Tuning a minibinder against a sensor histidine kinase

The target was a sensor histidine kinase from Microbacteriaceae, possibly a single domain of the full protein. The binder was a 64-residue miniprotein.

Target sequence: TSPAPSADSLGDALRRLGDRFARETGMRVEVAASDATLARDVQVVLLRCAQEGLANVRKHSGAAAARITLLTADAAELRIRDDGRGLGGISIDDDRGFGLAGMRERVALVGGTLTVTDGDSPGTDLTVRIPLVREKESAP

Starting binder sequence: SDEILERILEDFVAEYAARGREVTFTYRLDGEERQAKLYTNDPDDVEDFELLMSLVFGEDWRRN

This is the structural model for those sequences.
Amino acid sequence: TSPAPSADSLGDALRRLGDRFARETGMRVEVAASDATLARDVQVVLLRCAQEGLANVRKHSGAAAARITLLTADAAELRIRDDGRGLGGISIDDDRGFGLAGMRERVALVGGTLTVTDGDSPGTDLTVRIPLVREKESAP
Amino acid sequence: SDEILERILEDFVAEYAARGREVTFTYRLDGEERQAKLYTNDPDDVEDFELLMSLVFGEDWRRN
Repeated sequence: TSPAPSADSLGDALRRLGDRFARETGMRVEVAASDATLARDVQVVLLRCAQEGLANVRKHSGAAAARITLLTADAAELRIRDDGRGLGGISIDDDRGFGLAGMRERVALVGGTLTVTDGDSPGTDLTVRIPLVREKESAP
Repeated sequence: SDEILERILEDFVAEYAARGREVTFTYRLDGEERQAKLYTNDPDDVEDFELLMSLVFGEDWRRN
């Protein structure tokens, strides 16, 4: 285990974040994160999204479980899913998500997208996808 | 790059502009000493910030 609140990788940071969240809330939290080499600004954006995403899960206090996944291939894809009551169409606007609007802006700066939708079962699905293959060389 | 990182740190701090007592951190960016001020009574907010800083600057980020 690491000595202070620090992380060698985004995956380690996500696991630490999930462990703390589980202890504080009593929720079951799964973290499945691949450790791939990512640019530092990408890592920081993703960690911030995870912190804010879990804060949103905490506000939806009906959830019994949450899952954080990080997959890396052509894109780094962070997903935060919970089994709470979901959006129910009430968080489509940005009034609840002042942080969501800012989060979208920051994600866009690293070339990514943020999506917040209802999950397949009750719950909320926050997905951040950041392409890892640079295509701006051929950008108009 | 460093501009994006600085922007993320500024946004983090702004989210806590009036939520509690002032907690001040010193760090380096581009060889310049900078300060971040969080306004929170929640130690979890402090821990979130510290985790973010360690990812950005490494384990020794406090040594400015």

The site on the target was mostly helical. It combined hydrophobic residues, including Leu10, Val44, Val45, Leu47, Leu109 and Val110, with charged ones such as Arg16, Arg20, Arg40, Asp41, Arg48 and Arg106. The binder faced it with two helices. All structures and outcomes described here were computed rather than measured. Each trial mutated the best design so far, called the baseline, and was compared with it.

Trial 1 made L51I in the binder's second helix, where Leu51 rested against target Ala13 and Leu47. The variant came out level with the baseline in the prediction. Isoleucine kept both contacts and reached target Arg16 and Leu17, while binder Ser54 lost its hold on target Ser6 and Ala7. These changes may have cancelled out.

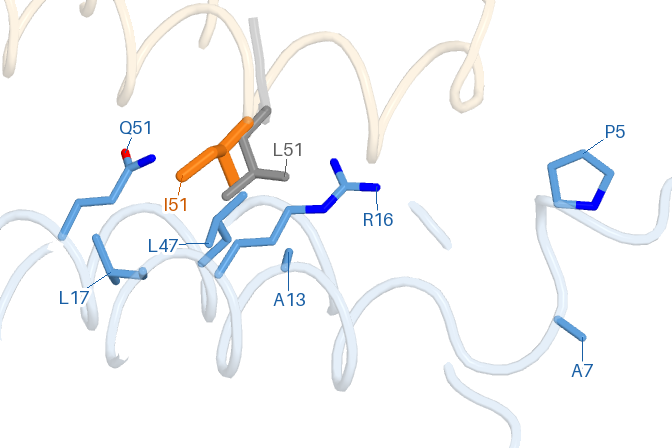
L51I near target Ala13, Arg16, Leu17 and Leu47, with the old side chain gray, the new one orange and target residues blue. Dashes in these pictures mark polar contacts in a single prediction; the description keeps to bonds found in a majority of the models.

Trial 2 tested S54H. Binder Ser54 lay against target Ser6 and hydrogen-bonded to the backbone of Ala7. The prediction was essentially unchanged. Histidine only grazed target Ala7 and Asp8, which suggested that the serine's contacts had contributed little.

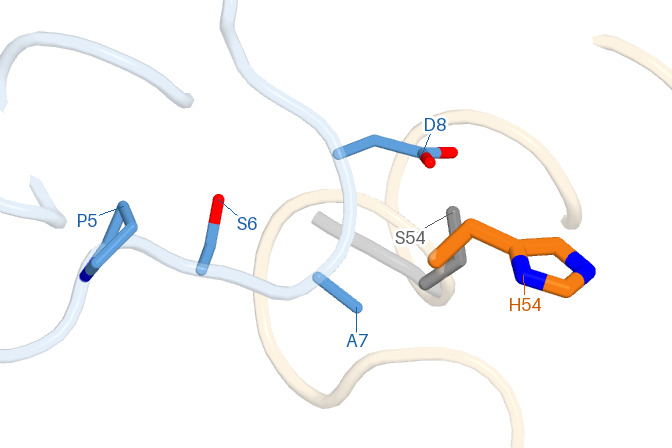
S54H beside target Ser6, Ala7 and Asp8.

Trial 3 combined D48E+L51F. Binder Asp48 formed a salt bridge with target Arg20 and lay against Gln51, with a backbone hydrogen bond to it, while Leu51 touched target Ala13 and Leu47. This pair came out behind in the prediction. Glutamate kept only the packing against Gln51, and phenylalanine merely brushed target Arg16 and Leu47. Binder Arg7 and Ser54 also lost contacts. The longer acid and the bulky ring may both have fitted poorly, but their effects could not be separated.

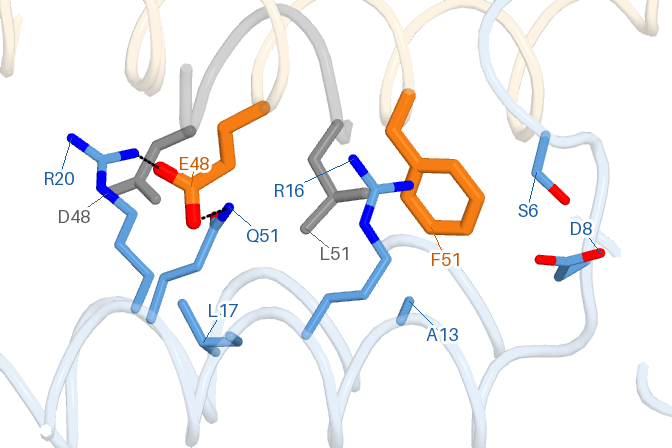
D48E+L51F with target Ala13, Arg16, Arg20 and Gln51.

Trial 4 introduced R7I in the first helix, where binder Arg7 leaned on target Leu109. The prediction put it on a par with the baseline. Isoleucine touched the same leucine, so a nonpolar stretch of side chain seemed sufficient here. Two contacts appeared elsewhere, including a salt bridge from binder Asp2 to target Arg40, without evident benefit.

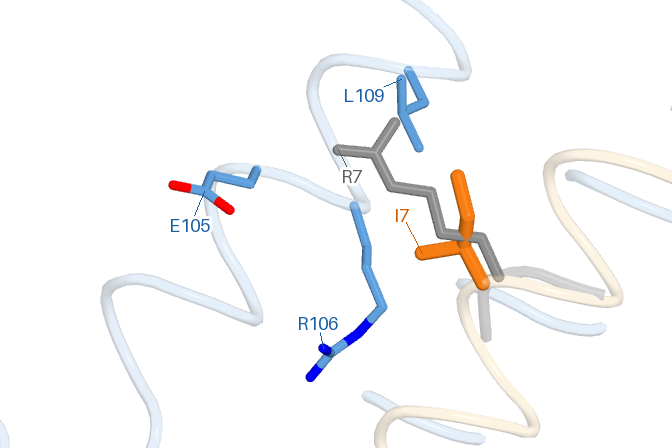
R7I near target Glu105, Arg106 and Leu109.

In trial 5, E50W replaced a binder glutamate that touched target Pro5. The variant fell behind in the prediction. Tryptophan found no lasting partner, and binder Ser54 again lost its contacts. Those had gone without penalty in trial 1, so the likelier cost was exchanging a well-solvated acid for a large ring with nothing to settle against.

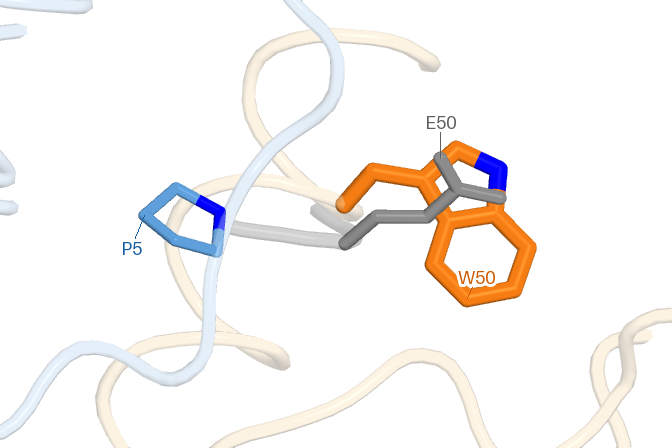
E50W and target Pro5.

Trial 6 paired D48S+L51I, altering the binder aspartate that engaged target Arg20 and Gln51 and the leucine that met Ala13 and Leu47. In the prediction it came out behind. Serine retained the backbone hydrogen bond to Gln51 but lost the packing and the salt bridge, while isoleucine behaved as in trial 1. Since L51I alone had been neutral, D48S was the probable cause. Both replacements of Asp48 had broken its link to Arg20, pointing to a need for a short acid.

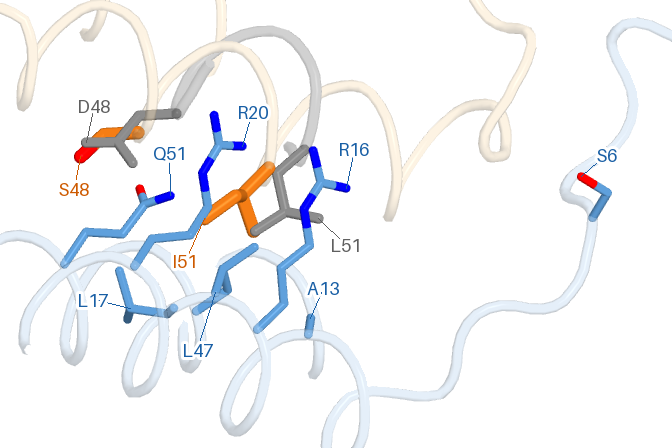
D48S+L51I with target Arg16, Arg20, Leu47 and Gln51.

Trial 7 made L5K, where binder Leu5 sat against target Arg40, Asp41 and Val44. Neither design pulled ahead in the prediction. Lysine only skimmed Arg40 and Asp41, and binder Leu52 lost touch with target Val44. New polar links, from binder Asp44 to target Arg20 and from binder Leu55 to target Arg40, may have compensated. The baseline was still the starting design.

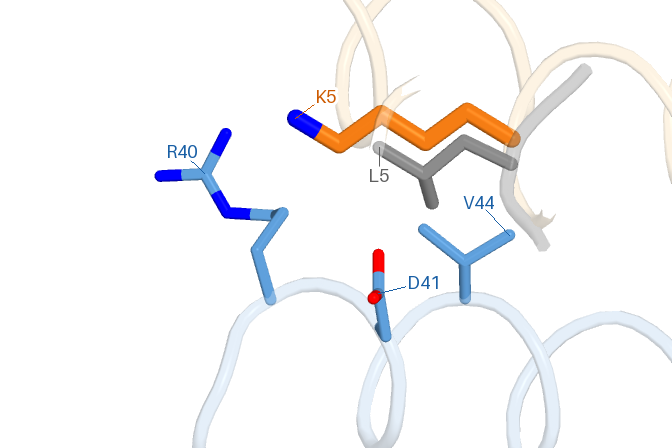
L5K beside target Arg40, Asp41 and Val44.

Trial 8 combined L51D+F57L. Binder Leu51 contacted target Ala13 and Leu47, whereas Phe57 had no steady contact with the target. The pair came out far ahead in the prediction, and both mutations entered the baseline. Asp51 formed salt bridges with target Arg16 and Arg20, while Leu57 stayed off the interface. Binder Leu52 shifted its packing from target Val44 to Gln51, and binder Leu5 and Ser54 each lost a contact. An acid between two arginines plausibly offered more than the hydrophobic residues tried there. However, neither mutation was tested alone, and Leu57 could have helped through the binder's own packing.

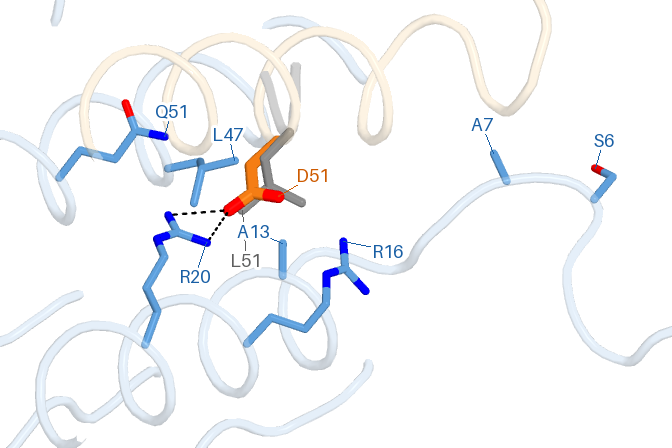
L51D with target Ala13, Arg16, Arg20 and Leu47.

Trial 9 tested E47D, shortening a binder glutamate that lay against target Arg20 and formed a salt bridge with it. The result was a tie in the prediction. Aspartate preserved both interactions, so this position, apparently unlike 48, accepted an acid of either length.

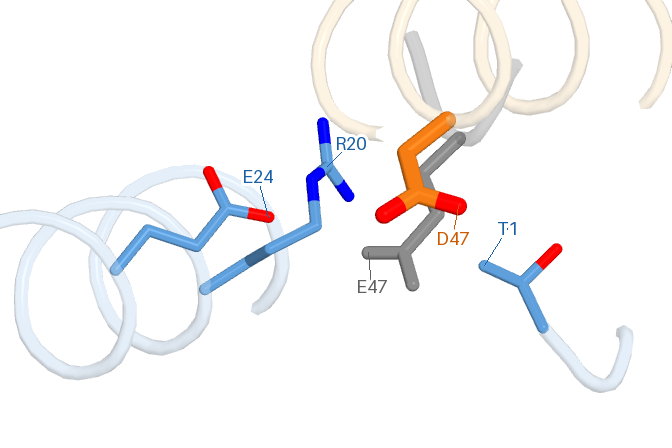
E47D near target Arg20 and Glu24.

Trial 10 made D11Y in the first helix. In this baseline, binder Asp11 formed a salt bridge with target Arg106. The mutation left the design behind in the prediction. Tyrosine lay against Arg106 and Leu109, and binder Tyr16 gained a hydrogen bond to target Arg48. Meanwhile, binder Ser1 lost its bond to target Asp41 and binder Ile8 lost contact with Arg48. Aromatic packing seemed a poor substitute for the charge pair.

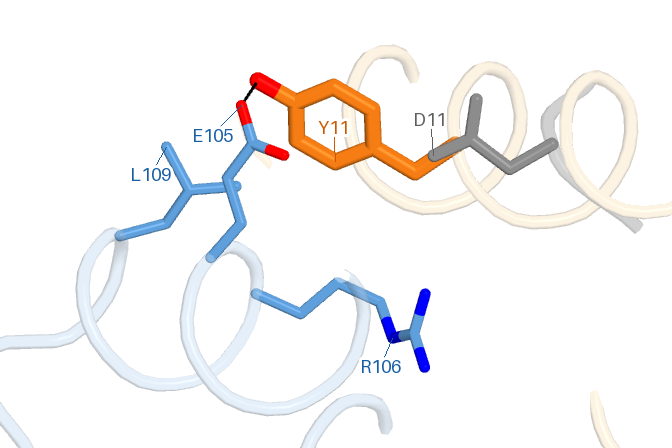
D11Y near target Glu105, Arg106 and Leu109.

In trial 11, V56A trimmed a binder valine that pressed against target Arg40 and Val44 and made a backbone hydrogen bond with Arg40. This variant came out ahead in the prediction and became the baseline. Alanine touched those residues only lightly, but the first helix gained contacts: binder Ile4 with target Leu109 and Val110, and binder Leu5 with target Asp41. Removing bulk from one helix may have let the other seat more closely.

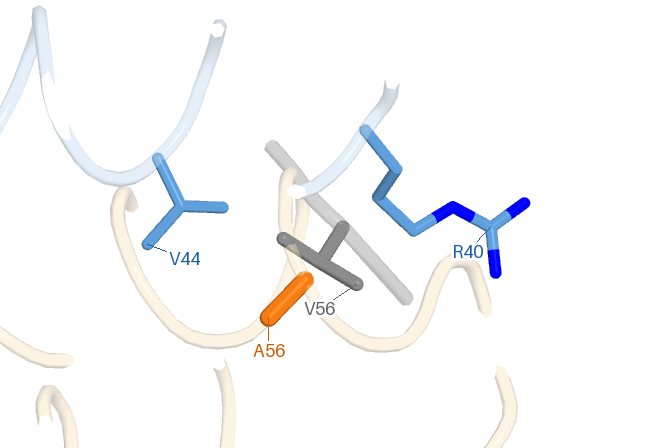
V56A beside target Arg40 and Val44.

Trial 12 introduced L5I, with binder Leu5 once more touching target Arg40, Asp41 and Val44. The prediction showed no real difference. Isoleucine kept the first two contacts and gave up Val44. Lysine had also lost that contact without penalty, so it appeared dispensable.

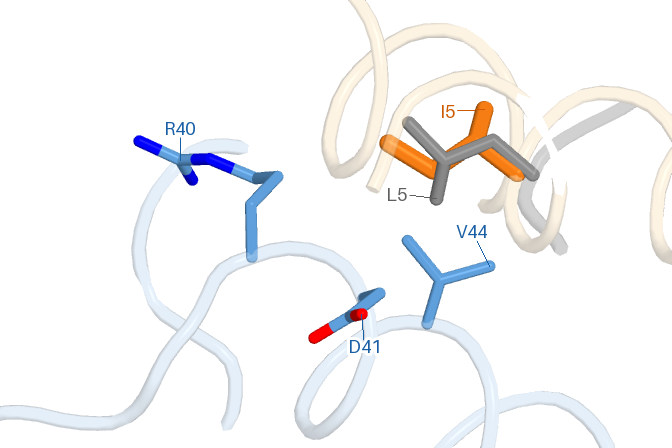
L5I with target Arg40, Asp41 and Val44.

Trial 13 combined L55M+A56M. Binder Leu55 nestled among target Leu10, Gln43, Val44 and Leu47, while Ala56 grazed Arg40 and Val44. The design came out far behind in the prediction. Met55 kept the leucine's partners, Met56 restored the backbone bond to Arg40 and the packing on Val44, and binder Ile8 lost target Arg48. The contacts alone did not explain so large a drop. Renewed crowding at 56 or the flexibility of methionine at 55 might have contributed.

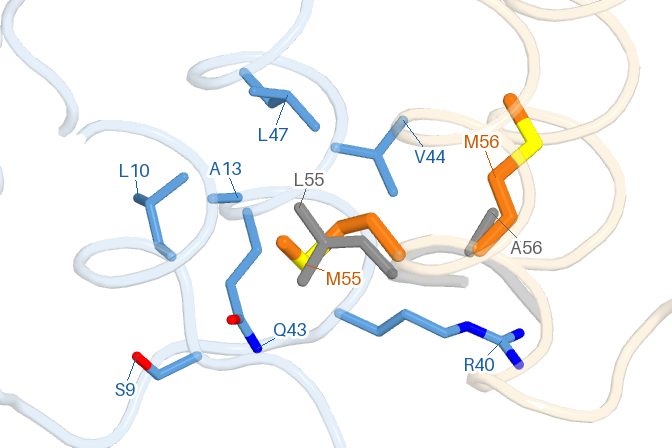
L55M+A56M among target Leu10, Arg40, Gln43, Val44 and Leu47.

Trial 14 made R62Y in the binder's third strand, where Arg62 had no persistent target contact. It finished even with the baseline in the prediction. Tyrosine found no partner either, as expected for a position outside the interface.

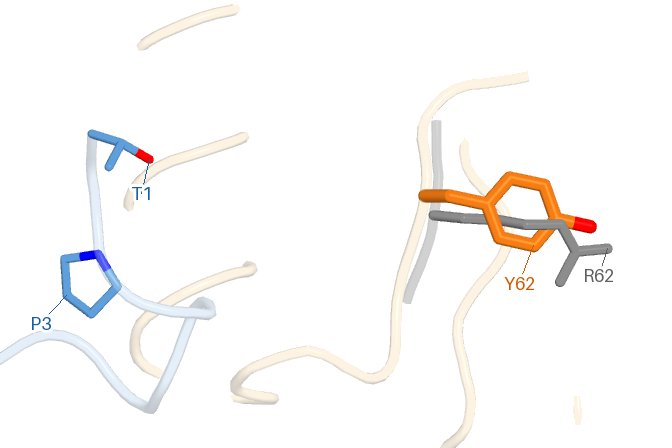
R62Y with target Thr1 and Pro3.

Trial 15 paired F12Y+A56M. Binder Phe12 rested on target Arg48, and Ala56 lightly touched target Arg40 and Val44. The prediction placed the pair behind the baseline. Tyrosine kept the Arg48 contact, and Met56 engaged Arg40 and Val44 as before. Binder Asp44 gained a salt bridge to target Arg23, while binder Leu52 lost target Gln51. Methionine at 56 had appeared in two losing variants, consistent with a preference for a small residue, although it was never tested alone.

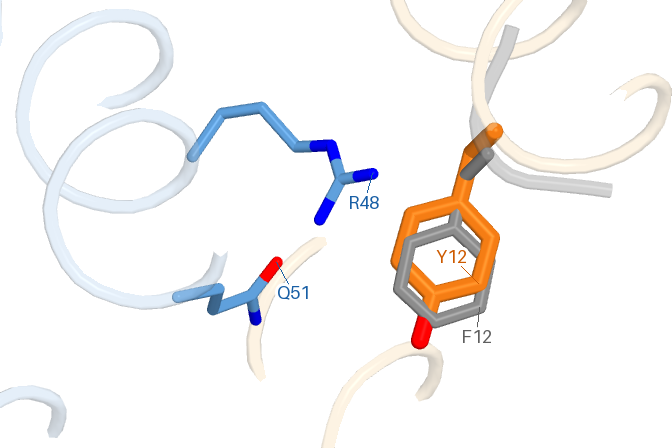
F12Y beside target Arg48 and Gln51.

Trial 16 tested W61Y, also in the third strand, where binder Trp61 made no stable contact with the target. The two designs were about equal in the prediction. Tyrosine likewise stayed clear, so the exchange probably left the interface undisturbed.

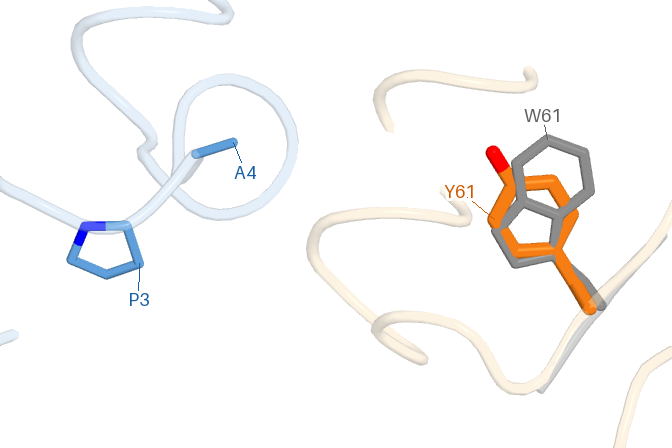
W61Y with target Pro3 and Ala4.

The best design overall was the one from trial 11, carrying L51D+V56A+F57L. It came out far ahead of the starting design in the prediction, with a confidently modelled interface.

Final binder sequence: SDEILERILEDFVAEYAARGREVTFTYRLDGEERQAKLYTNDPDDVEDFEDLMSLALGEDWRRN

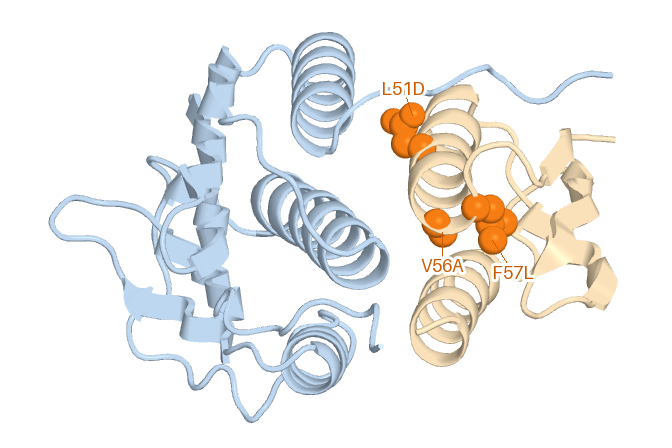
The final complex, with the target pale blue, the binder pale orange and the side chains that differ from the start as orange spheres.

For this target, the predictions favored acids facing its arginines. Binder Asp51 bridged target Arg16 and Arg20, binder Asp48 and either acid at 47 also engaged Arg20, and binder Asp11 paired with target Arg106. Hydrophobic residues carried much of the remaining modelled interface, although their individual contributions were not isolated. Binder Ile4 and Ile8 covered target Val44, Val45, Leu109 and Val110, binder Phe12 lay on target Arg48, and binder Leu52 and Leu55 met the surface around target Leu47.

The predictions also favored a small side chain at binder position 56, while positions 5, 7, 54, 61 and 62 tolerated the substitutions tried. They argued against replacing the aspartate at 48, trading the acids at 11 or 50 for aromatic rings, and placing methionines at both 55 and 56.